Substitutions in a minibinder against an SMI1/KNR4 family protein

The target was an SMI1/KNR4 family protein from Chitinophagaceae, possibly a single domain of it. The site consisted largely of loops, with some strand and helix, and mixed acidic side chains with aromatic and aliphatic ones.

Target sequence: MNPLLQIQEQFGFAYPSLYHQLYADGMLDWGTFGPEWITKQFPELRKRPPLLLFANEFELMPIKDIQSQLEEFADPDYWMNINPALHFIPFAQNGAGDMFCFLQEEGNQENMPIAFLWHDANRAVCKAKNLQDFIFRSMLEAVADIEEPEYGLLEEENFREDLGNFLSSHQPYLSPRQYQIIAAIYSKDKNRNPLISEEELEDIIQKEIAWDRLDTTFPYQTN

Starting binder sequence: GLEEARKRRRVAKALKMLRIAVKSWLIDADEAAEGRALIDRYDDSGDDDDYRVALARVKAYLKGR

Backbone model:
């Protein structure tokens, strides 16, 4: 059975069609972490990178973990003290325990904003008006602070191949214009460091994914 | 501003690498604590040298060094 449909039924929401497409395309599978992930799985994953594999702070939440995270969010004794009027649907996290969530609001199933919940403060950040814009933003952020030879999972010796594969695997989930912008930036001379400046990144984000809530914050806790 | 945003992104990048190393069983609890302390030092100082030390260490964890 499709695990996304089970989660939707259990918790009474619907994922956007783009998230279902990512699932059907195998893009929601980073493999299974363990002693051979780096040596055996990652080399295959980098040939067709799943969702945001090379994004800086993004770690995809395995579908099997989403159900338990949603159960914790619904628990009134959960330590984050999430306001029950806010409907967060987690799909990823970072290394600090901050979470990327769809923010379900009335009538927004196909365009649920992406909220980023700080684990250690009563703060949620509006990252994008929908998943497509979030993917676009995250792919640009991946190359905004690269110092040779220290690219994290984007290694110097594989940099061009990895970026090419990353762009190729994500093309179906971007608008033609979003793809064109990323392609132009990813094609820049790798001796540039970074491929885009923080100022250029901010300018592109403000122009291309403009949204009145973009990068605004709000409290997520009950008082 | 722009400098604070850069620091947060750099910290997040280093933490992703550390978490992958931990979840991939490449390092033990002492190494994980070492890596986290280096990242926290950069987060506190904002010093580019602290960032380079933290990033180099977590990169080494991923490469098995």
């Amino acid at each position: 059975m499709n695990p996304l449909l089970q989660i939707q039924e259990q918790f009474g929401f619907a994922y956007p069609s783009l998230y279902h497409q990512l699932y059907a395309d195998g893009m929601l599978d980073w493999g299974t972490f363990g002693p051979e992930w780096i040596t055996k799985q990652f080399p295959e994953l980098r040939k067709r990178p799943p969702l945001l594999l090379f994004a800086n702070e993004f770690e995809l939440m395995p579908i099997k973990d989403i159900q338990s995270q949603l159960e914790e969010f619904a628990d009134p004794d959960y330590w984050m003290n999430i306001n029950p009027a806010l409907h967060f649907i987690p799909f990823a996290q970072n290394g600090a325990g901050d979470m990327f969530c769809f923010l379900q609001e009335e009538g927004n199933q196909e365009n649920m904003p992406i909220a980023f919940l700080w684990h250690d403060a009563n703060r949620a950040v509006c990252k994008a008006k929908n998943l497509q814009d979030f993917i676009f933003r995250s792919m640009l952020e991946a190359v905004a602070d690269i110092e040779e030879p220290e690219y994290g999972l984007l290694e110097e010796e594989n940099f061009r191949e990895d970026l090419g594969n990353f762009l190729s695997s994500h093309q179906p989930y971007l608008s033609p214009r979003q793809y064109q912008i990323i392609a132009a930036i990813y094609s820049k001379d790798k001796n540039r460091n970074p491929l885009i400046s923080e100022e250029e990144l901010e300018d592109i984000i403000q122009k291309e994914i403009a949204w009145d809530r973009l990068d605004t914050t709000f409290p997520y806790q009950t008082n | 501003g722009l400098e604070e945003a850069r620091k947060r992104r750099r910290v997040a990048k280093a933490l992703k690498m550390l978490r992958i190393a931990v979840k991939s069983w490449l390092i033990d609890a002492d190494e994980a604590a070492e890596g986290r302390a280096l990242i926290d030092r950069y987060d506190d100082s904002g010093d580019d040298d602290d960032y380079r030390v933290a990033l180099a260490r977590v990169k080494a964890y991923l490469k098995g060094r």

The 65-residue binder met the site mainly through helix 1, with further contacts from the following loop and helix 3. Nothing was assayed, and all structures and effects on binding were model predictions. Each design was built on and compared with the best one so far, called the reference. Substitutions always refer to the binder.

Design 1. W25E/L55F outperformed the starting binder in silico. Loop position 25 rested against target Pro35 whether it was Trp or Glu. In helix 3, Leu55 had reached only target Glu150, while Phe55 also covered Tyr151 and Gly152. A flat ring can lie well over exposed glycine backbone, but the two substitutions were not tested separately. This became the reference.

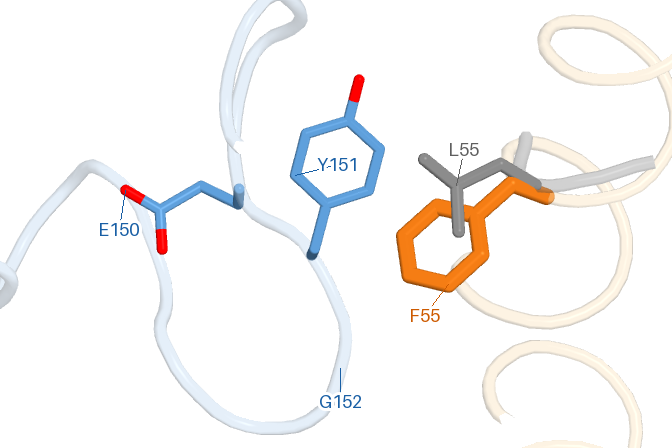
L55F beside target Glu150, Tyr151 and Gly152, with the old side chain gray, the new one orange and target residues blue. Each close-up shows one of several predicted models, with close polar atoms joined by dashes; the text goes by what most predictions agree on, which may be fewer bonds.

Design 2. R8A/K23L was predicted to be harmless but no improvement. In helix 1, Ala8 gave up the arginine's salt bridges to target Asp98 and Asp120 and its packing on Trp118. Leu23 kept the lysine's contact with target Phe33 and added a backbone hydrogen bond to Gly34. Either the Arg8 contacts were worth little or other changes offset their loss. Neither substitution was kept.

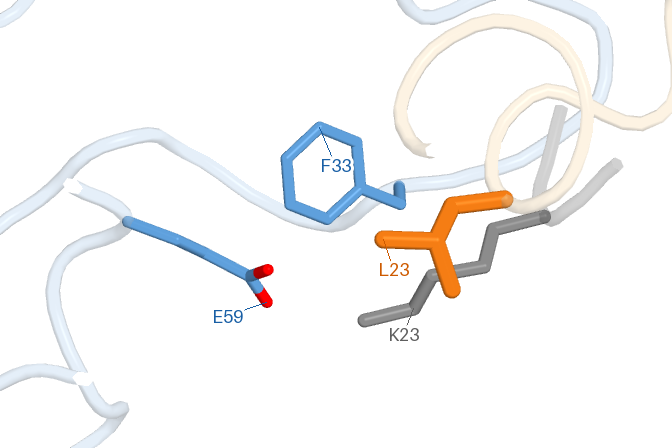
K23L with target Phe33 and Glu59.

Design 3. The calculation disfavored R10E/R19M, both in helix 1. Arg10 had paired with target Asp145 and Glu147, whereas Glu10 only grazed Asp145. Met19 lay against target Phe33 and Glu59 but could not replace the arginine's salt bridge to Glu59. Both substitutions removed positive charge facing carboxylates, so either could have been responsible, and the pair was dropped.

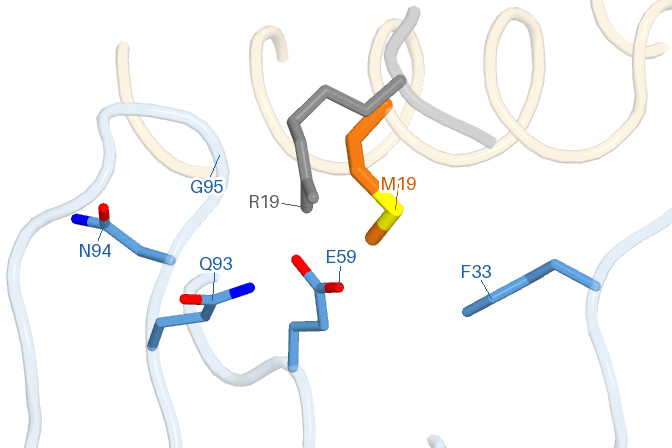
R19M among target Phe33, Glu59, Gln93, Asn94 and Gly95.

Design 4. R10Y/I20K underperformed badly in silico and was discarded. No reliable binding arrangement emerged, so only the old contacts offered clues. Tyr10 could not form the salt bridges to target Asp145 and Glu147, and Lys20 put a charge where helix 1 had packed isoleucine against target Phe33, Trp37 and Leu153. Burying lysine among such groups is usually costly, though its share of the damage was unknown.

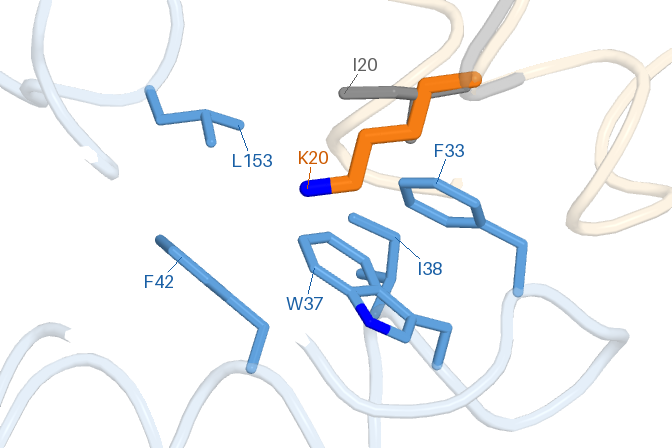
I20K overlaid on the reference pose, near target Phe33, Trp37, Ile38, Phe42 and Leu153.

Design 5. L15P/Y51M was strongly disfavored by the calculation, which could not place the binder with confidence. Leu15 had packed on target Gly95 and Ala96, while Tyr51 in helix 3 had no persistent target contact. Proline lacks the amide hydrogen needed within a helix, so distortion of helix 1 was the likelier cause, although Met51 could not be cleared. The reference stood.

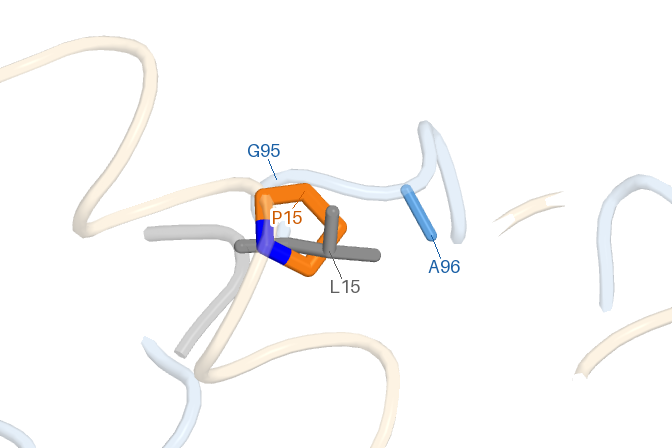
L15P next to target Gly95 and Ala96.

Design 6. M17K was predicted to destabilize the complex and was rejected. In helix 1, Met17 had packed on target Gly152 and Leu153. Lys17 touched Tyr151 and Gly152 and hydrogen-bonded to the Gly152 backbone, but left Leu153. The binder's Phe55 and Lys59 also lost their contacts with Gly152. Apparently the new polar interactions did not repay the disturbed nonpolar packing, even on an acidic target.

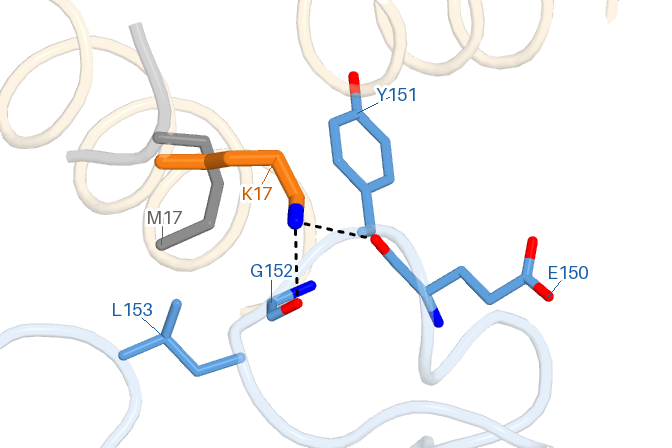
M17K alongside target Glu150, Tyr151, Gly152 and Leu153.

Design 7. R6H/R9D was predicted to be very harmful and was not retained. The model found no dependable docked structure. In the reference, these helix 1 arginines had formed salt bridges, Arg6 with target Glu147 and Arg9 with Glu198. Histidine is shorter and mostly neutral, and aspartate would probably repel the glutamate, but the two effects could not be separated.

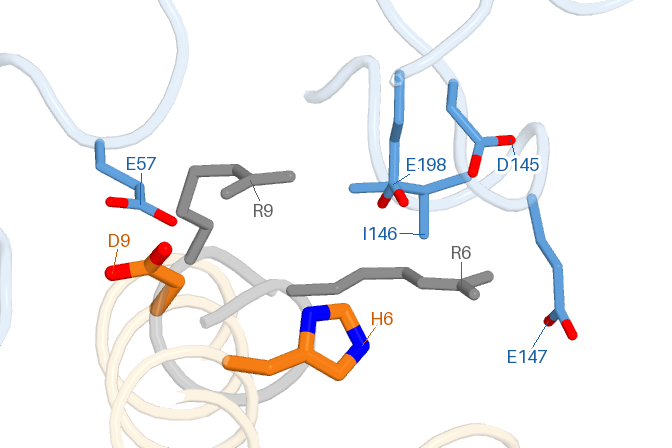
R6H/R9D with target Glu57, Asp145, Ile146, Glu147 and Glu198.

Design 8. A5R made no appreciable difference in silico. Neither alanine nor arginine at this helix 1 position held a lasting target contact. Elsewhere, binder Lys23 gained a salt bridge to target Glu59 while binder Arg10 lost one to Glu147. Extra positive charge without a partner seemed to offer little, and Ala5 stayed.

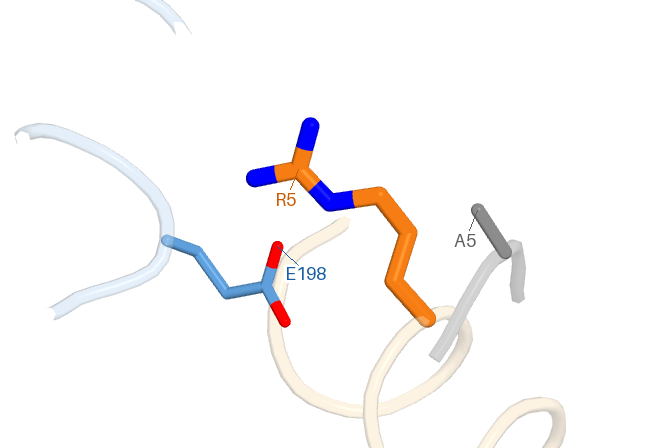
A5R near target Glu198.

Design 9. K23I underperformed in the calculation. Near the end of helix 1, Ile23 kept the lysine's contact with target Phe33 and added Gly34, but binder Ile20 lost Phe33, and binder Arg19 lost target Gly95. Because leucine had been tolerated here in design 2, hydrophobicity was an unlikely culprit. Isoleucine's branching close to the backbone may have shifted its neighbors. The reference was unchanged.

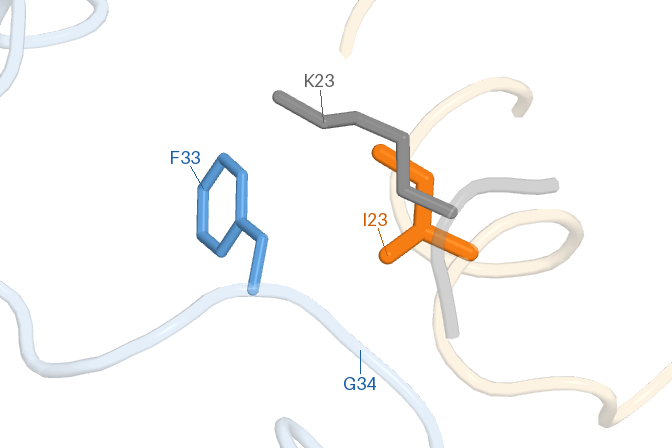
K23I against target Phe33 and Gly34.

Design 10. K13R/K23L was predicted to stabilize the complex and became the reference. Lys13, in the middle of helix 1, had simply packed on target Asn56. Arg13 kept that contact and formed salt bridges with Glu57 and Asp145, plausibly through its longer reach and broader charged group. Leu23 sat on target Phe33 as lysine had. The contacts pointed toward Arg13, though this pair alone could not establish that.

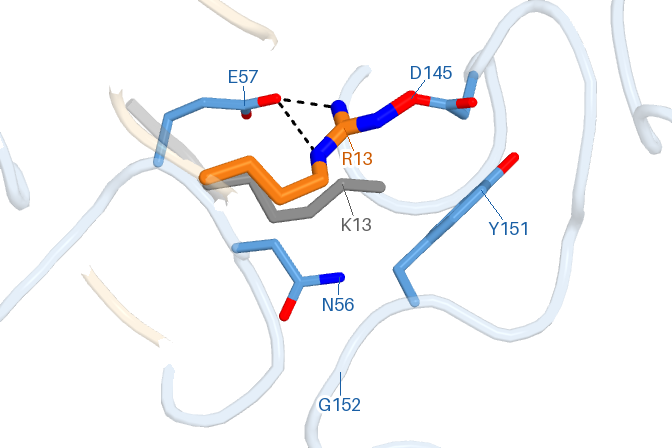
K13R among target Asn56, Glu57, Asp145, Tyr151 and Gly152.

Design 11. The calculation favored A12F, which was carried forward. Ala12 in helix 1 had touched only target Asn94, whereas the ring spanned Glu57, Asn94 and Ala96, apparently filling unused space. Binder Leu2 also came into contact with target Glu198 and Glu199. The predicted gain came despite binder Arg8 losing its salt bridges to target Asp98 and Asp120.

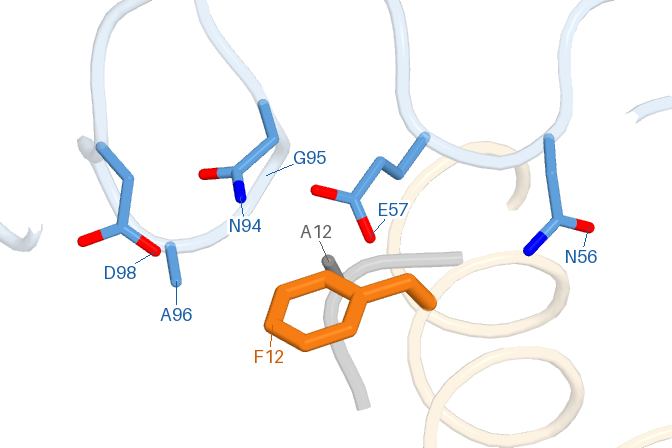
A12F with target Asn56, Glu57, Asn94, Gly95, Ala96 and Asp98.

Design 12. The reversion R13K was predicted to be harmful. In the current reference, Arg13 hydrogen-bonded to target Asn56 and the Ala144 backbone and packed on Asn56, Ile146 and Gly152. Lysine kept only the Asn56 packing and found a backbone hydrogen bond to Glu150. With charge unchanged, the result suggested that the guanidinium group's shape and hydrogen bonding mattered. Arg13 stayed.

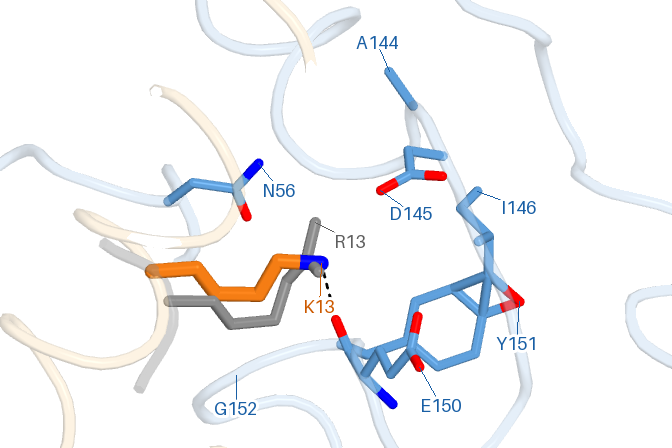
R13K surrounded by target Asn56, Ala144, Asp145, Ile146, Glu150, Tyr151 and Gly152.

Design 13. L2F/K63R outperformed the reference in silico and replaced it. At the start of helix 1, Phe2 extended the leucine's packing on target Glu198 and Glu199 to Glu202, presumably using the nonpolar stems of these side chains. In helix 3, Arg63 just brushed target Glu155, where lysine had held no stable contact. Phe2 looked the likelier contributor, but neither was tested alone.

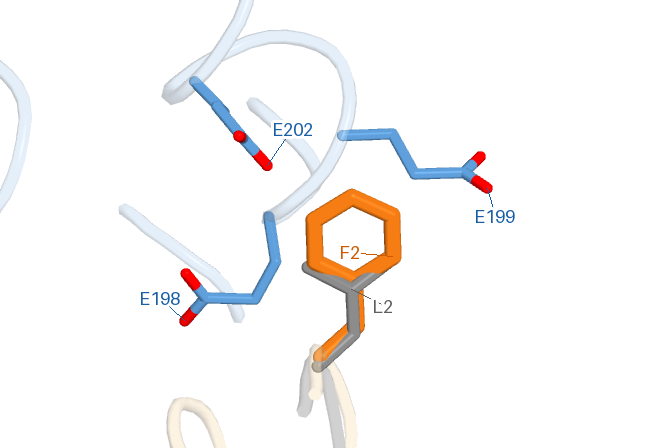
L2F beside target Glu198, Glu199 and Glu202.

Design 14. A5R, repeated on this newer reference, was again predicted to be neutral. Ala5 now packed on target Glu198, and arginine traded that for a salt bridge to Glu202. Salt bridges at an interface's edge compete with water and often add little, which may explain the even exchange. Alanine was kept.

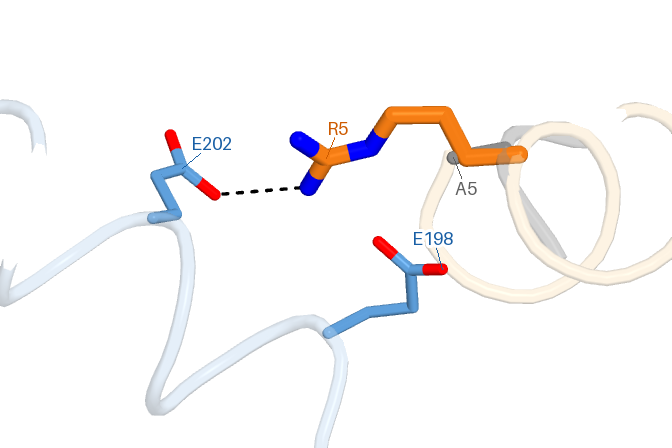
A5R with target Glu198 and Glu202.

Design 15. A29D/Y61V was neither favored nor disfavored by the calculation. Position 29 in helix 2 and position 61 in helix 3 had no sustained target contact before or after, consistent with the unchanged prediction. The pair was not adopted.

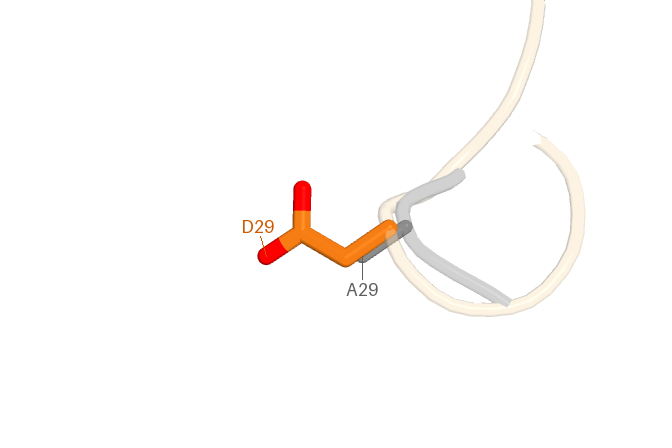
A29D, with no target residue close enough to be drawn.

Design 16. R9H was predicted to destabilize the complex severely. Arg9 had formed salt bridges with target Glu141 and Glu198, packed on Ala144 and made a hydrogen bond with Asn56 involving backbone. His9 retained only packing on Glu141 and a hydrogen bond to Glu198. It probably lacked the length and charge to tie these regions together, which also fit the result with aspartate in design 7. Arg9 remained.

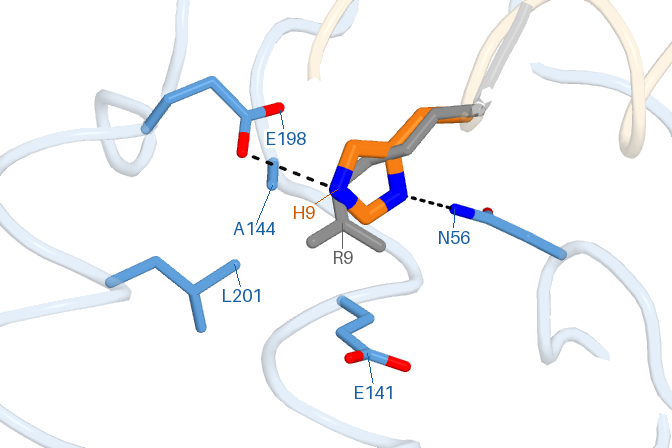
R9H among target Asn56, Glu141, Ala144, Glu198 and Leu201.

Design 17. Reverting with F12A underperformed by a wide margin in silico. Alanine kept target Asn94 but lost Glu57 and Ala96, and binder Phe2 slipped off target Glu199. Binder Arg8 left target Glu57 and returned to Asp98, Asp120 and Trp118, yet this did not compensate. The ring's packing appeared more valuable than those salt bridges, and Phe12 was retained.

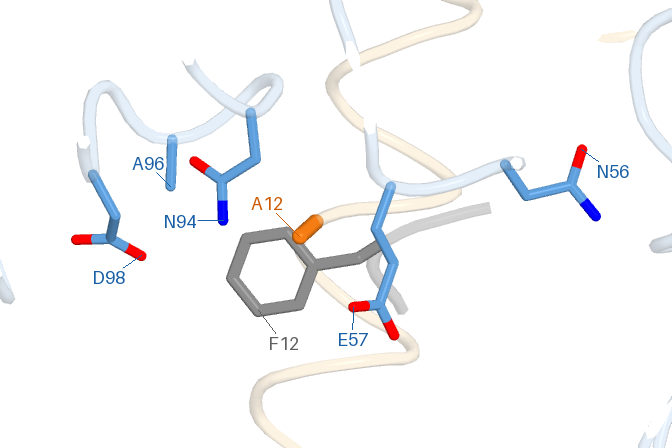
F12A near target Asn56, Glu57, Asn94, Ala96 and Asp98.

The best binder overall was design 13, carrying L2F/A12F/K13R/K23L/W25E/L55F/K63R. It far outperformed the starting binder in silico, and its interface was predicted with confidence.

Final binder sequence: GFEEARKRRRVFRALKMLRIAVLSELIDADEAAEGRALIDRYDDSGDDDDYRVAFARVKAYLRGR

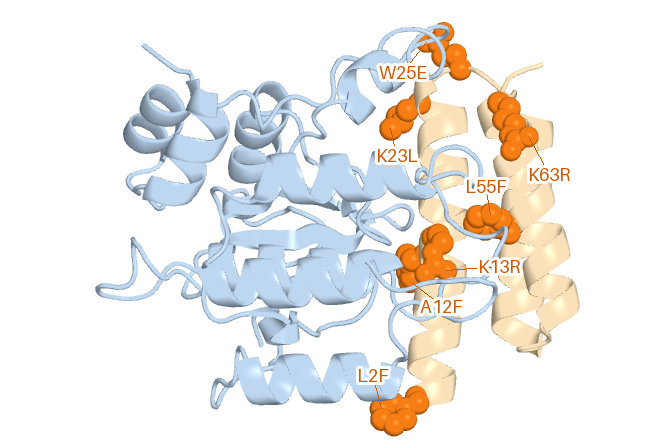
The whole final complex, with the target pale blue, the binder pale orange and side chains that differ from the start as orange spheres.

The predictions favored a binder whose helix 1 combined well-placed arginines with nonpolar packing. The clearest preferences were for Arg9 between target Glu141 and Glu198, Arg13 reaching target Asn56 and the Ala144 backbone, and an aromatic Phe12 across target Glu57, Asn94 and Ala96. Methionine was preferred over lysine at binder position 17, beside target Gly152.

Evidence from paired substitutions was less certain. It supported keeping binder Arg6, Arg10 and Arg19 opposite target Asp145, Glu147 and Glu59, and a hydrophobic Ile20 against target Phe33, Trp37 and Leu153. It also suggested that phenylalanine suited binder positions 2 and 55.

The calculations argued against shortening the key arginines or making them acidic, placing lysine in the nonpolar contacts, putting isoleucine at position 23 and, probably, introducing proline within helix 1. Added positive charge at position 5 brought no predicted benefit, so charge seemed useful mainly where the side chain also fitted the site.